# Designing a nanobody against SecB, round by round

The target is the protein-export chaperone SecB from Xenorhabdus: MLLHLKSAQKKLQIVNVLIRDGYFSVNPEIKVTFMDKILSENKTKPQSYEAVTLAHELSTDDDENHAYVFDFDVSVRVVKIKESKDEDIDEKDVIYMINAQFEAFYTSKEKLTEEEIKAFSKNNVTYHAWPYWREFVQSACSRMGTQPLQIPMFKLK

The starting nanobody, numbered sequentially rather than by an antibody scheme: EVQLVESGGGVVQPGGSLRLSCAASGFTVESYLMSWVRQAPGKGPEWVSSIAGFPGRTLYADSVKGRFTISRDNSKNTLYLQMNSLRPEDTALYYCARDILLITNGKIKVLSDHSSQGTLVTVSS

Every structure and binding effect described here is computed, and none has been measured.

## The CDR2 tip and the CDR3 strand

The binder's F54, in CDR2, rests against target S48, Y49, S75 and R77, while its T104, in CDR3, hydrogen-bonds to target E57. Does F54S+T104D reduce predicted affinity?

Yes, predicted affinity falls sharply, and the binder can no longer be placed reliably. Losing the aromatic ring or putting a negative charge beside E57 could each be responsible.

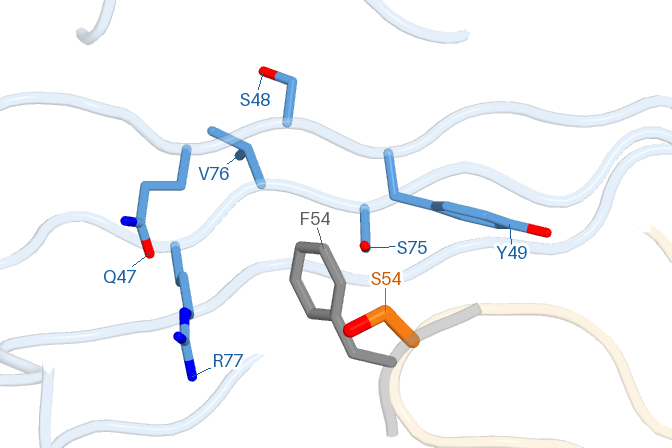
F54S beside target Y49, S75 and R77, with the old side chain in gray, the new one in orange and target residues in blue. Throughout, dashed lines are the polar contacts of just the one model drawn; the text follows the consensus of the predictions, so the two can differ.

Binder L101 forms backbone hydrogen bonds with target T53 and A55 and touches L54, while binder L102 meets target A55 and I117. Is L101F+L102Y predicted to be better, worse or equivalent?

Worse. F101 keeps the same contacts and Y102 also reaches target E114, but binder K109 stops leaning on E114, and binder N105 loses its hydrogen bond to target S59. The larger rings may disturb the loop, though neither is tested alone here.

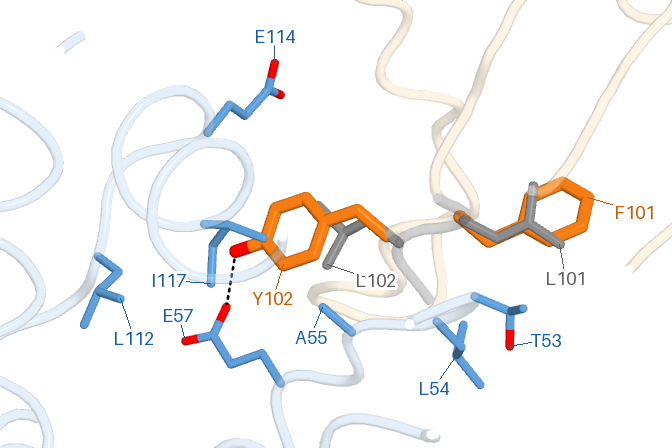
L101F+L102Y near target T53, L54, A55, E114 and I117.

Binder D99, at the base of CDR3, only grazes target K118. Does predicted binding drop with D99L?

Yes, it drops steeply. Leucine finds no lasting target contact, and at target Y49, binder G53 loses a hydrogen bond while binder A52 gains a contact. These changes hardly explain so large a loss; perhaps the aspartate supports the loop's shape.

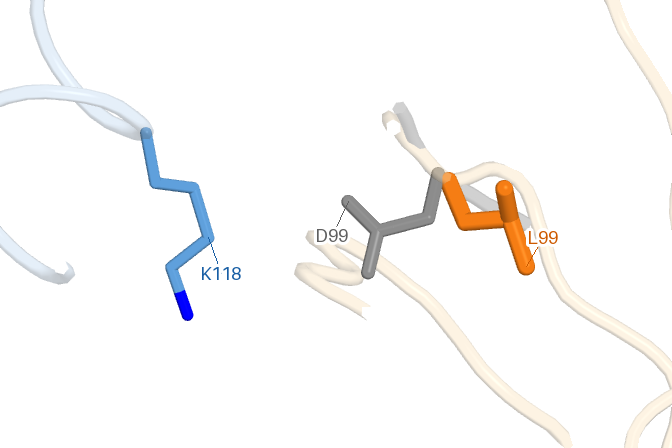
D99L beside target K118.

Binder L102 lies between A55 on the target's strand and I117 on its helix. Does L102N reduce modelled affinity?

Yes, modelled affinity decreases. N102 makes a backbone hydrogen bond to A55, but binder L101 loses its bonds to the strand and binder I100 leaves target T53. A polar amide probably suits this greasy spot poorly.

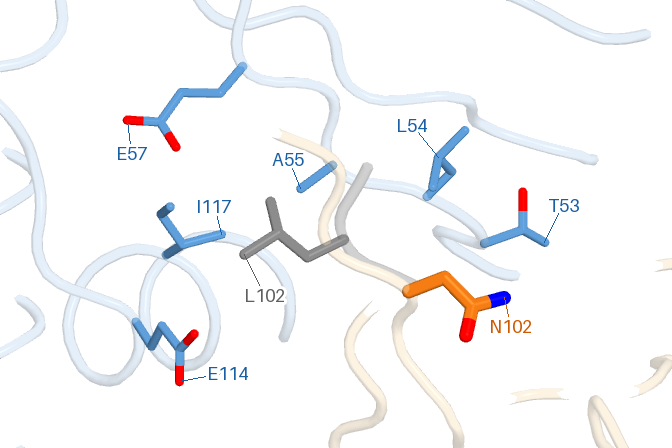
L102N among target T53, A55 and I117.

L102G removes the side chain touching target A55 and I117 altogether. Should we expect a better binder, a worse one or an equivalent?

The prediction is a worse binder. The pose shifts, and G102 bonds to A55 as binder L101 lets go of the strand, much as with asparagine. A substantial side chain here seems to help hold the pairing in register.

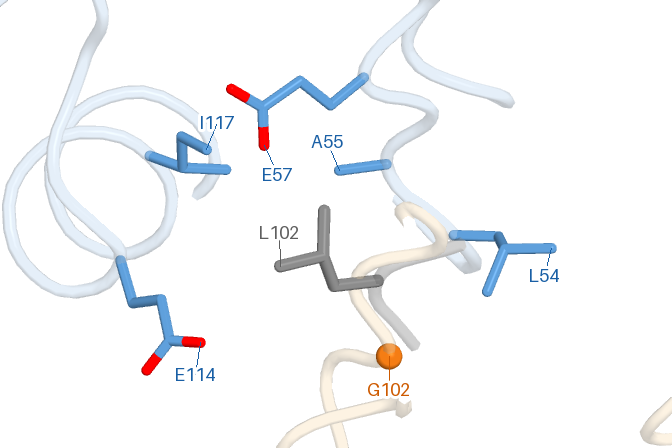
L102G near target A55, E57 and I117.

## The CDR1 and CDR2 flanks

Binder S31, in CDR1, sits just within reach of target Y49, E50 and A51. Does predicted binding drop with S31I?

Yes, it drops. The isoleucine does settle against Y49, so the contacts leave the loss unexplained. An added contact need not make a better design.

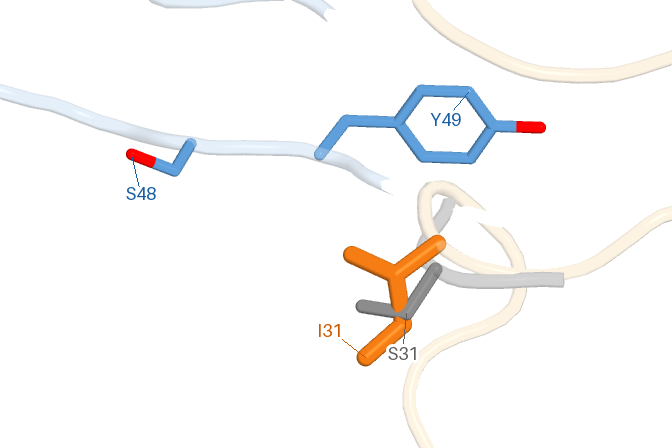
S31I next to target S48 and Y49.

Binder R57, in CDR2, forms a salt bridge with target D73, and binder L102 touches target A55 and I117. Does R57N+L102Y reduce computed affinity?

No, computed affinity seems steady, and the starting design remains the running best. N57 has no stable target partner, while Y102 spreads across target A55, E57, E114 and I117. Binder N105 and K109 lose the same contacts as in the earlier tyrosine variant. The ring's wider reach may offset the losses, but the pair cannot establish that.

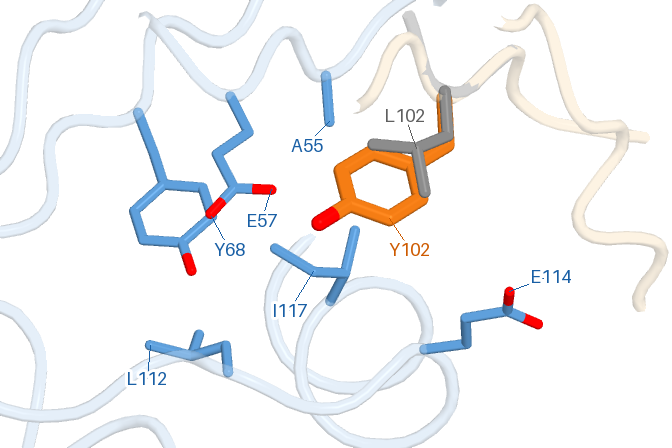
L102Y among target A55, E57, E114 and I117.

## Between the target's strand and helix

Binder I100 leans on target T53. Is I100L predicted to be better, worse or equivalent?

Equivalent, so it is not kept. Leucine touches target V52, T53, L54, A55 and S121, and binder F54 picks up target V76, yet the broader footprint brings no clear benefit.

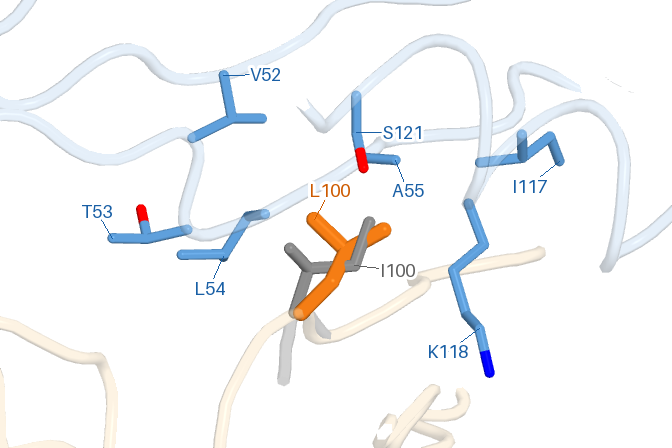
I100L among target V52, T53, L54, A55 and S121.

I100M replaces that same isoleucine against target T53 with an unbranched side chain. Does predicted binding drop?

No, it climbs, and I100M joins the running best. Methionine spans from target T53, L54 and A55 to S121 on the helix. Binder F54 again gains target V76, while binder G53 loses its bond to target Y49. Since leucine reaches similar partners, the advantage may lie in how comfortably the flexible methionine fits among them.

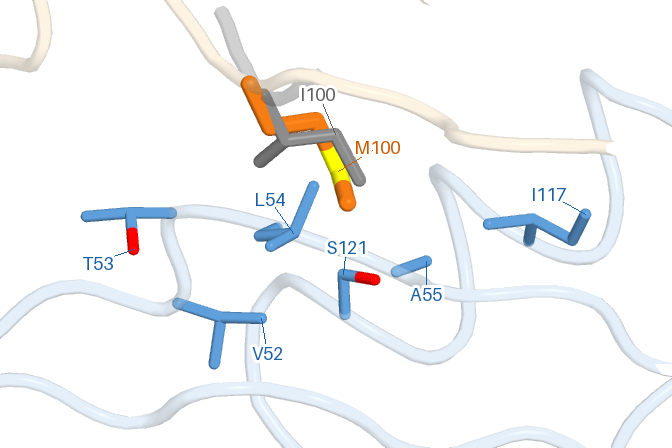
I100M among target T53, L54, A55 and S121.

## Contacts across the sheet and helix

In the running best, binder F54 nestles among target Q47, S48, Y49, S75, V76 and R77, with a backbone hydrogen bond to S75. Binder L111 touches target E114 and K118. Does F54V+L111V reduce predicted affinity?

Yes, by a large margin. V54 retains only Y49, V111 retains only K118, and binder E30 loses a salt bridge to target R77. Binder G53 regains its bond and binder D113 meets K118, evidently without compensating. The valines are probably too short for these sites, though their separate costs are unknown.

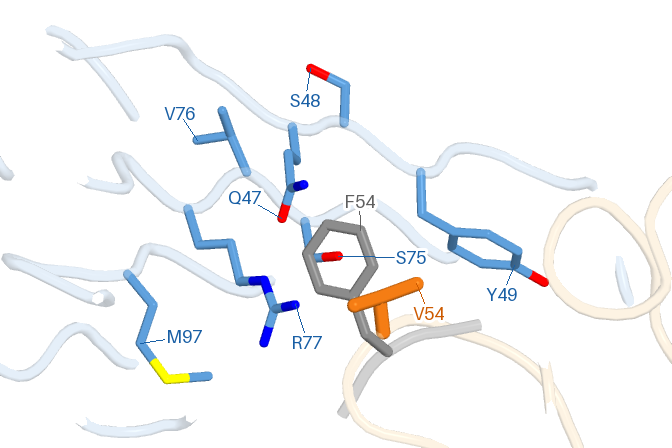
F54V among target Q47, S48, Y49, S75, V76 and R77.

Binder R57 now only brushes target D73, A100 and Q101, while binder L101 pairs with the backbone of target T53 and A55. Is R57W+L101F expected to bind better, worse or about the same?

Far worse in the prediction, with no trustworthy placement on the target. Either bulky ring could obstruct docking. Both variants containing L101F have fared poorly, but each carries a second substitution.

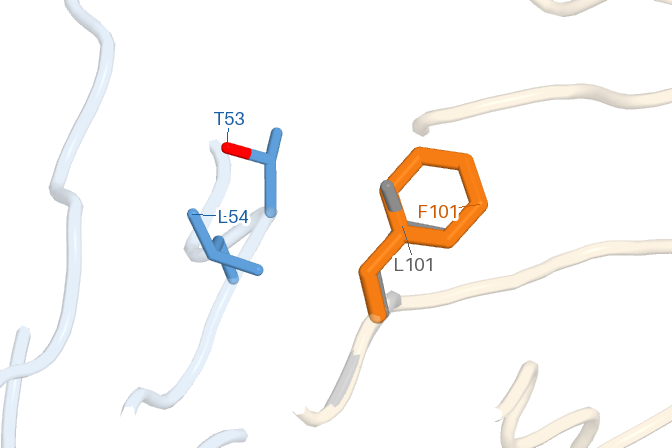
L101F beside target T53 and L54.

## Along the CDR3 loop

Binder L101's steady links to target T53 and A55 run through its backbone. Does modelled binding drop with L101S?

Yes, it drops sharply. Serine keeps those hydrogen bonds, and binder A52 and G53 even gain contacts with target Y49, so the contacts do not account for the loss. Leucine may shield the paired backbones from water or steady the loop.

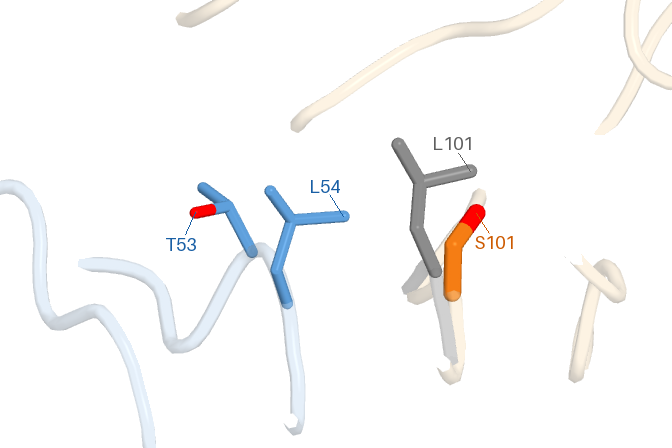
L101S beside target T53 and L54.

Binder L102 still sits against target A55 and I117. With M100 in place, does L102N reduce predicted affinity?

Yes, it decreases again. This time the strand pairing survives, but asparagine only skims target L54, A55, E57 and I117. That points to lost hydrophobic packing as the cost common to both asparagine rounds.

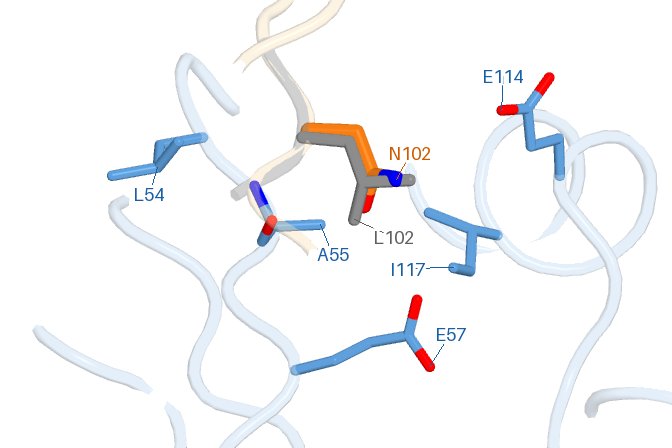
L102N near target L54, A55, E57 and I117.

L102F puts a nonpolar ring where the leucine meets target A55 and I117. Is the predicted binder better, worse or equivalent?

Better, and L102F is carried forward. Phenylalanine keeps both partners and adds target E57 and E114. Binder G53 recovers its bond to target Y49, while binder K109 no longer presses against E114. The ring likely fills the space between strand and helix more fully. Tyrosine can reach the same residues, but appears only alongside other substitutions, so its hydroxyl cannot be blamed for those results.

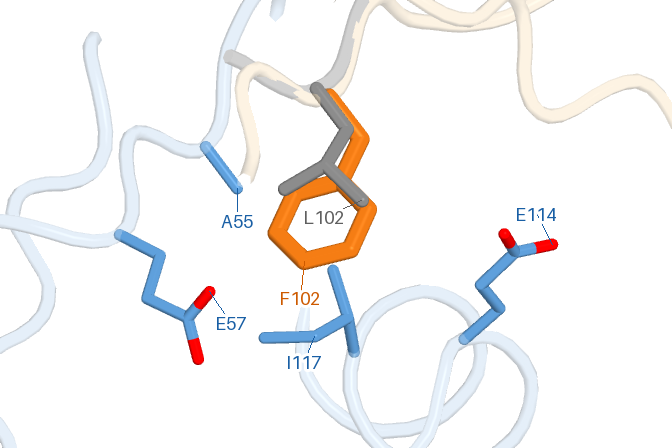
L102F among target A55, E57, E114 and I117.

Binder A52 lies at the fringe of target Y49 and D73. Binder I103 touches target L54 and H56 and pairs with the backbone of A55 and E57. Does predicted binding drop with A52G+I103K?

No, it climbs, and both substitutions enter the running best. G52 stays marginal, while K103 keeps the backbone bonds and the H56 contact. Target L54 now meets binder L101 instead of positions 100 and 103, and binder R57 loses a salt bridge to target D73. The contacts offer no clear explanation: glycine may relax CDR2, or lysine may suit the nearby acidic E57.

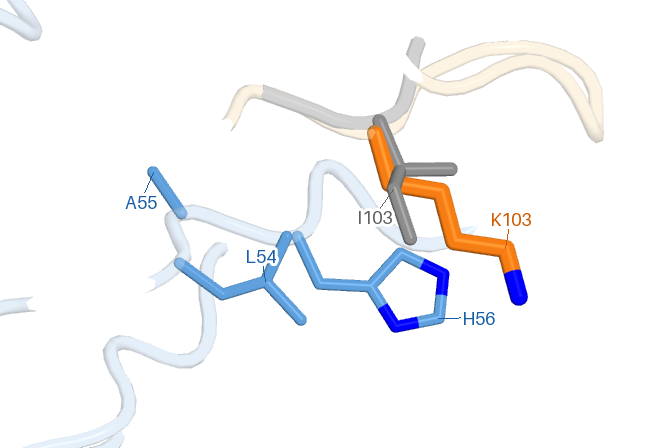
I103K beside target L54, A55 and H56.

Binder K109 forms a salt bridge with target E114. Does K109T reduce computed affinity?

No, computed affinity seems steady, and the running best keeps its lysine. Threonine makes only glancing contact with E114, which suggests the bridge contributes little, as is common for charge pairs exposed to water.

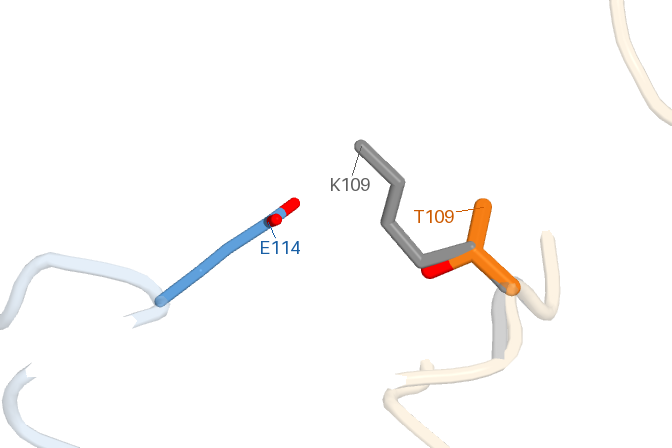
K109T beside target E114.

## What SecB wants from a binder

The best design overall carries A52G+I100M+L102F+I103K and is predicted to bind far better than the start, with a confidently modelled interface.

Its sequence is: EVQLVESGGGVVQPGGSLRLSCAASGFTVESYLMSWVRQAPGKGPEWVSSIGGFPGRTLYADSVKGRFTISRDNSKNTLYLQMNSLRPEDTALYYCARDMLFKTNGKIKVLSDHSSQGTLVTVSS

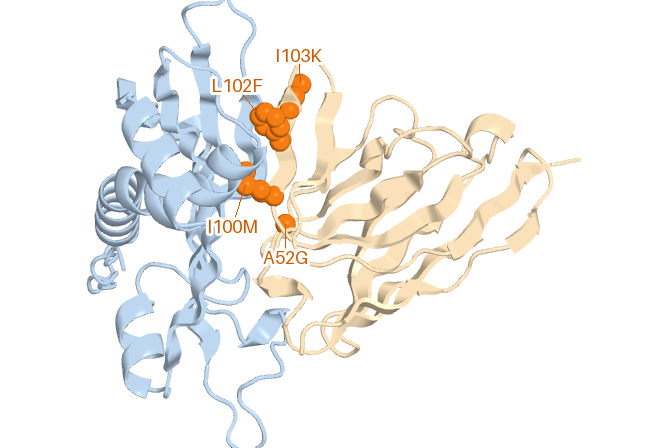
The final complex, with the target in pale blue, the binder in pale orange and side chains that differ from the start as orange spheres.

The predictions favor a CDR3 that pairs with the target's strand, using the backbone of binder positions 101 and 103 to bond to target T53, A55 and E57. Around that pairing they favor well-fitted hydrophobic side chains: flexible methionine at 100 reaching target S121, leucine at 101, and phenylalanine at 102 bridging target A55 and I117. The best design also has lysine at 103 with glycine at 52, a gain that belongs to the pair, and retains T104 hydrogen-bonded to target E57.

On either side, the favored designs keep the binder's aromatic F54 against the target patch around Y49, S75 and R77, and its L111 against the target helix, although the evidence for both comes from paired substitutions. The salt bridge from binder K109 appears dispensable.

On the binder, the predictions argue against serine at 101, asparagine or glycine at 102, and the paired substitutions that shrink F54 or put a ring at 101. They also disfavor D99L and S31I, so hydrophobic bulk appears to pay where it fits between the target's strand and helix, while polar residues that scarcely meet the target can still be worth keeping.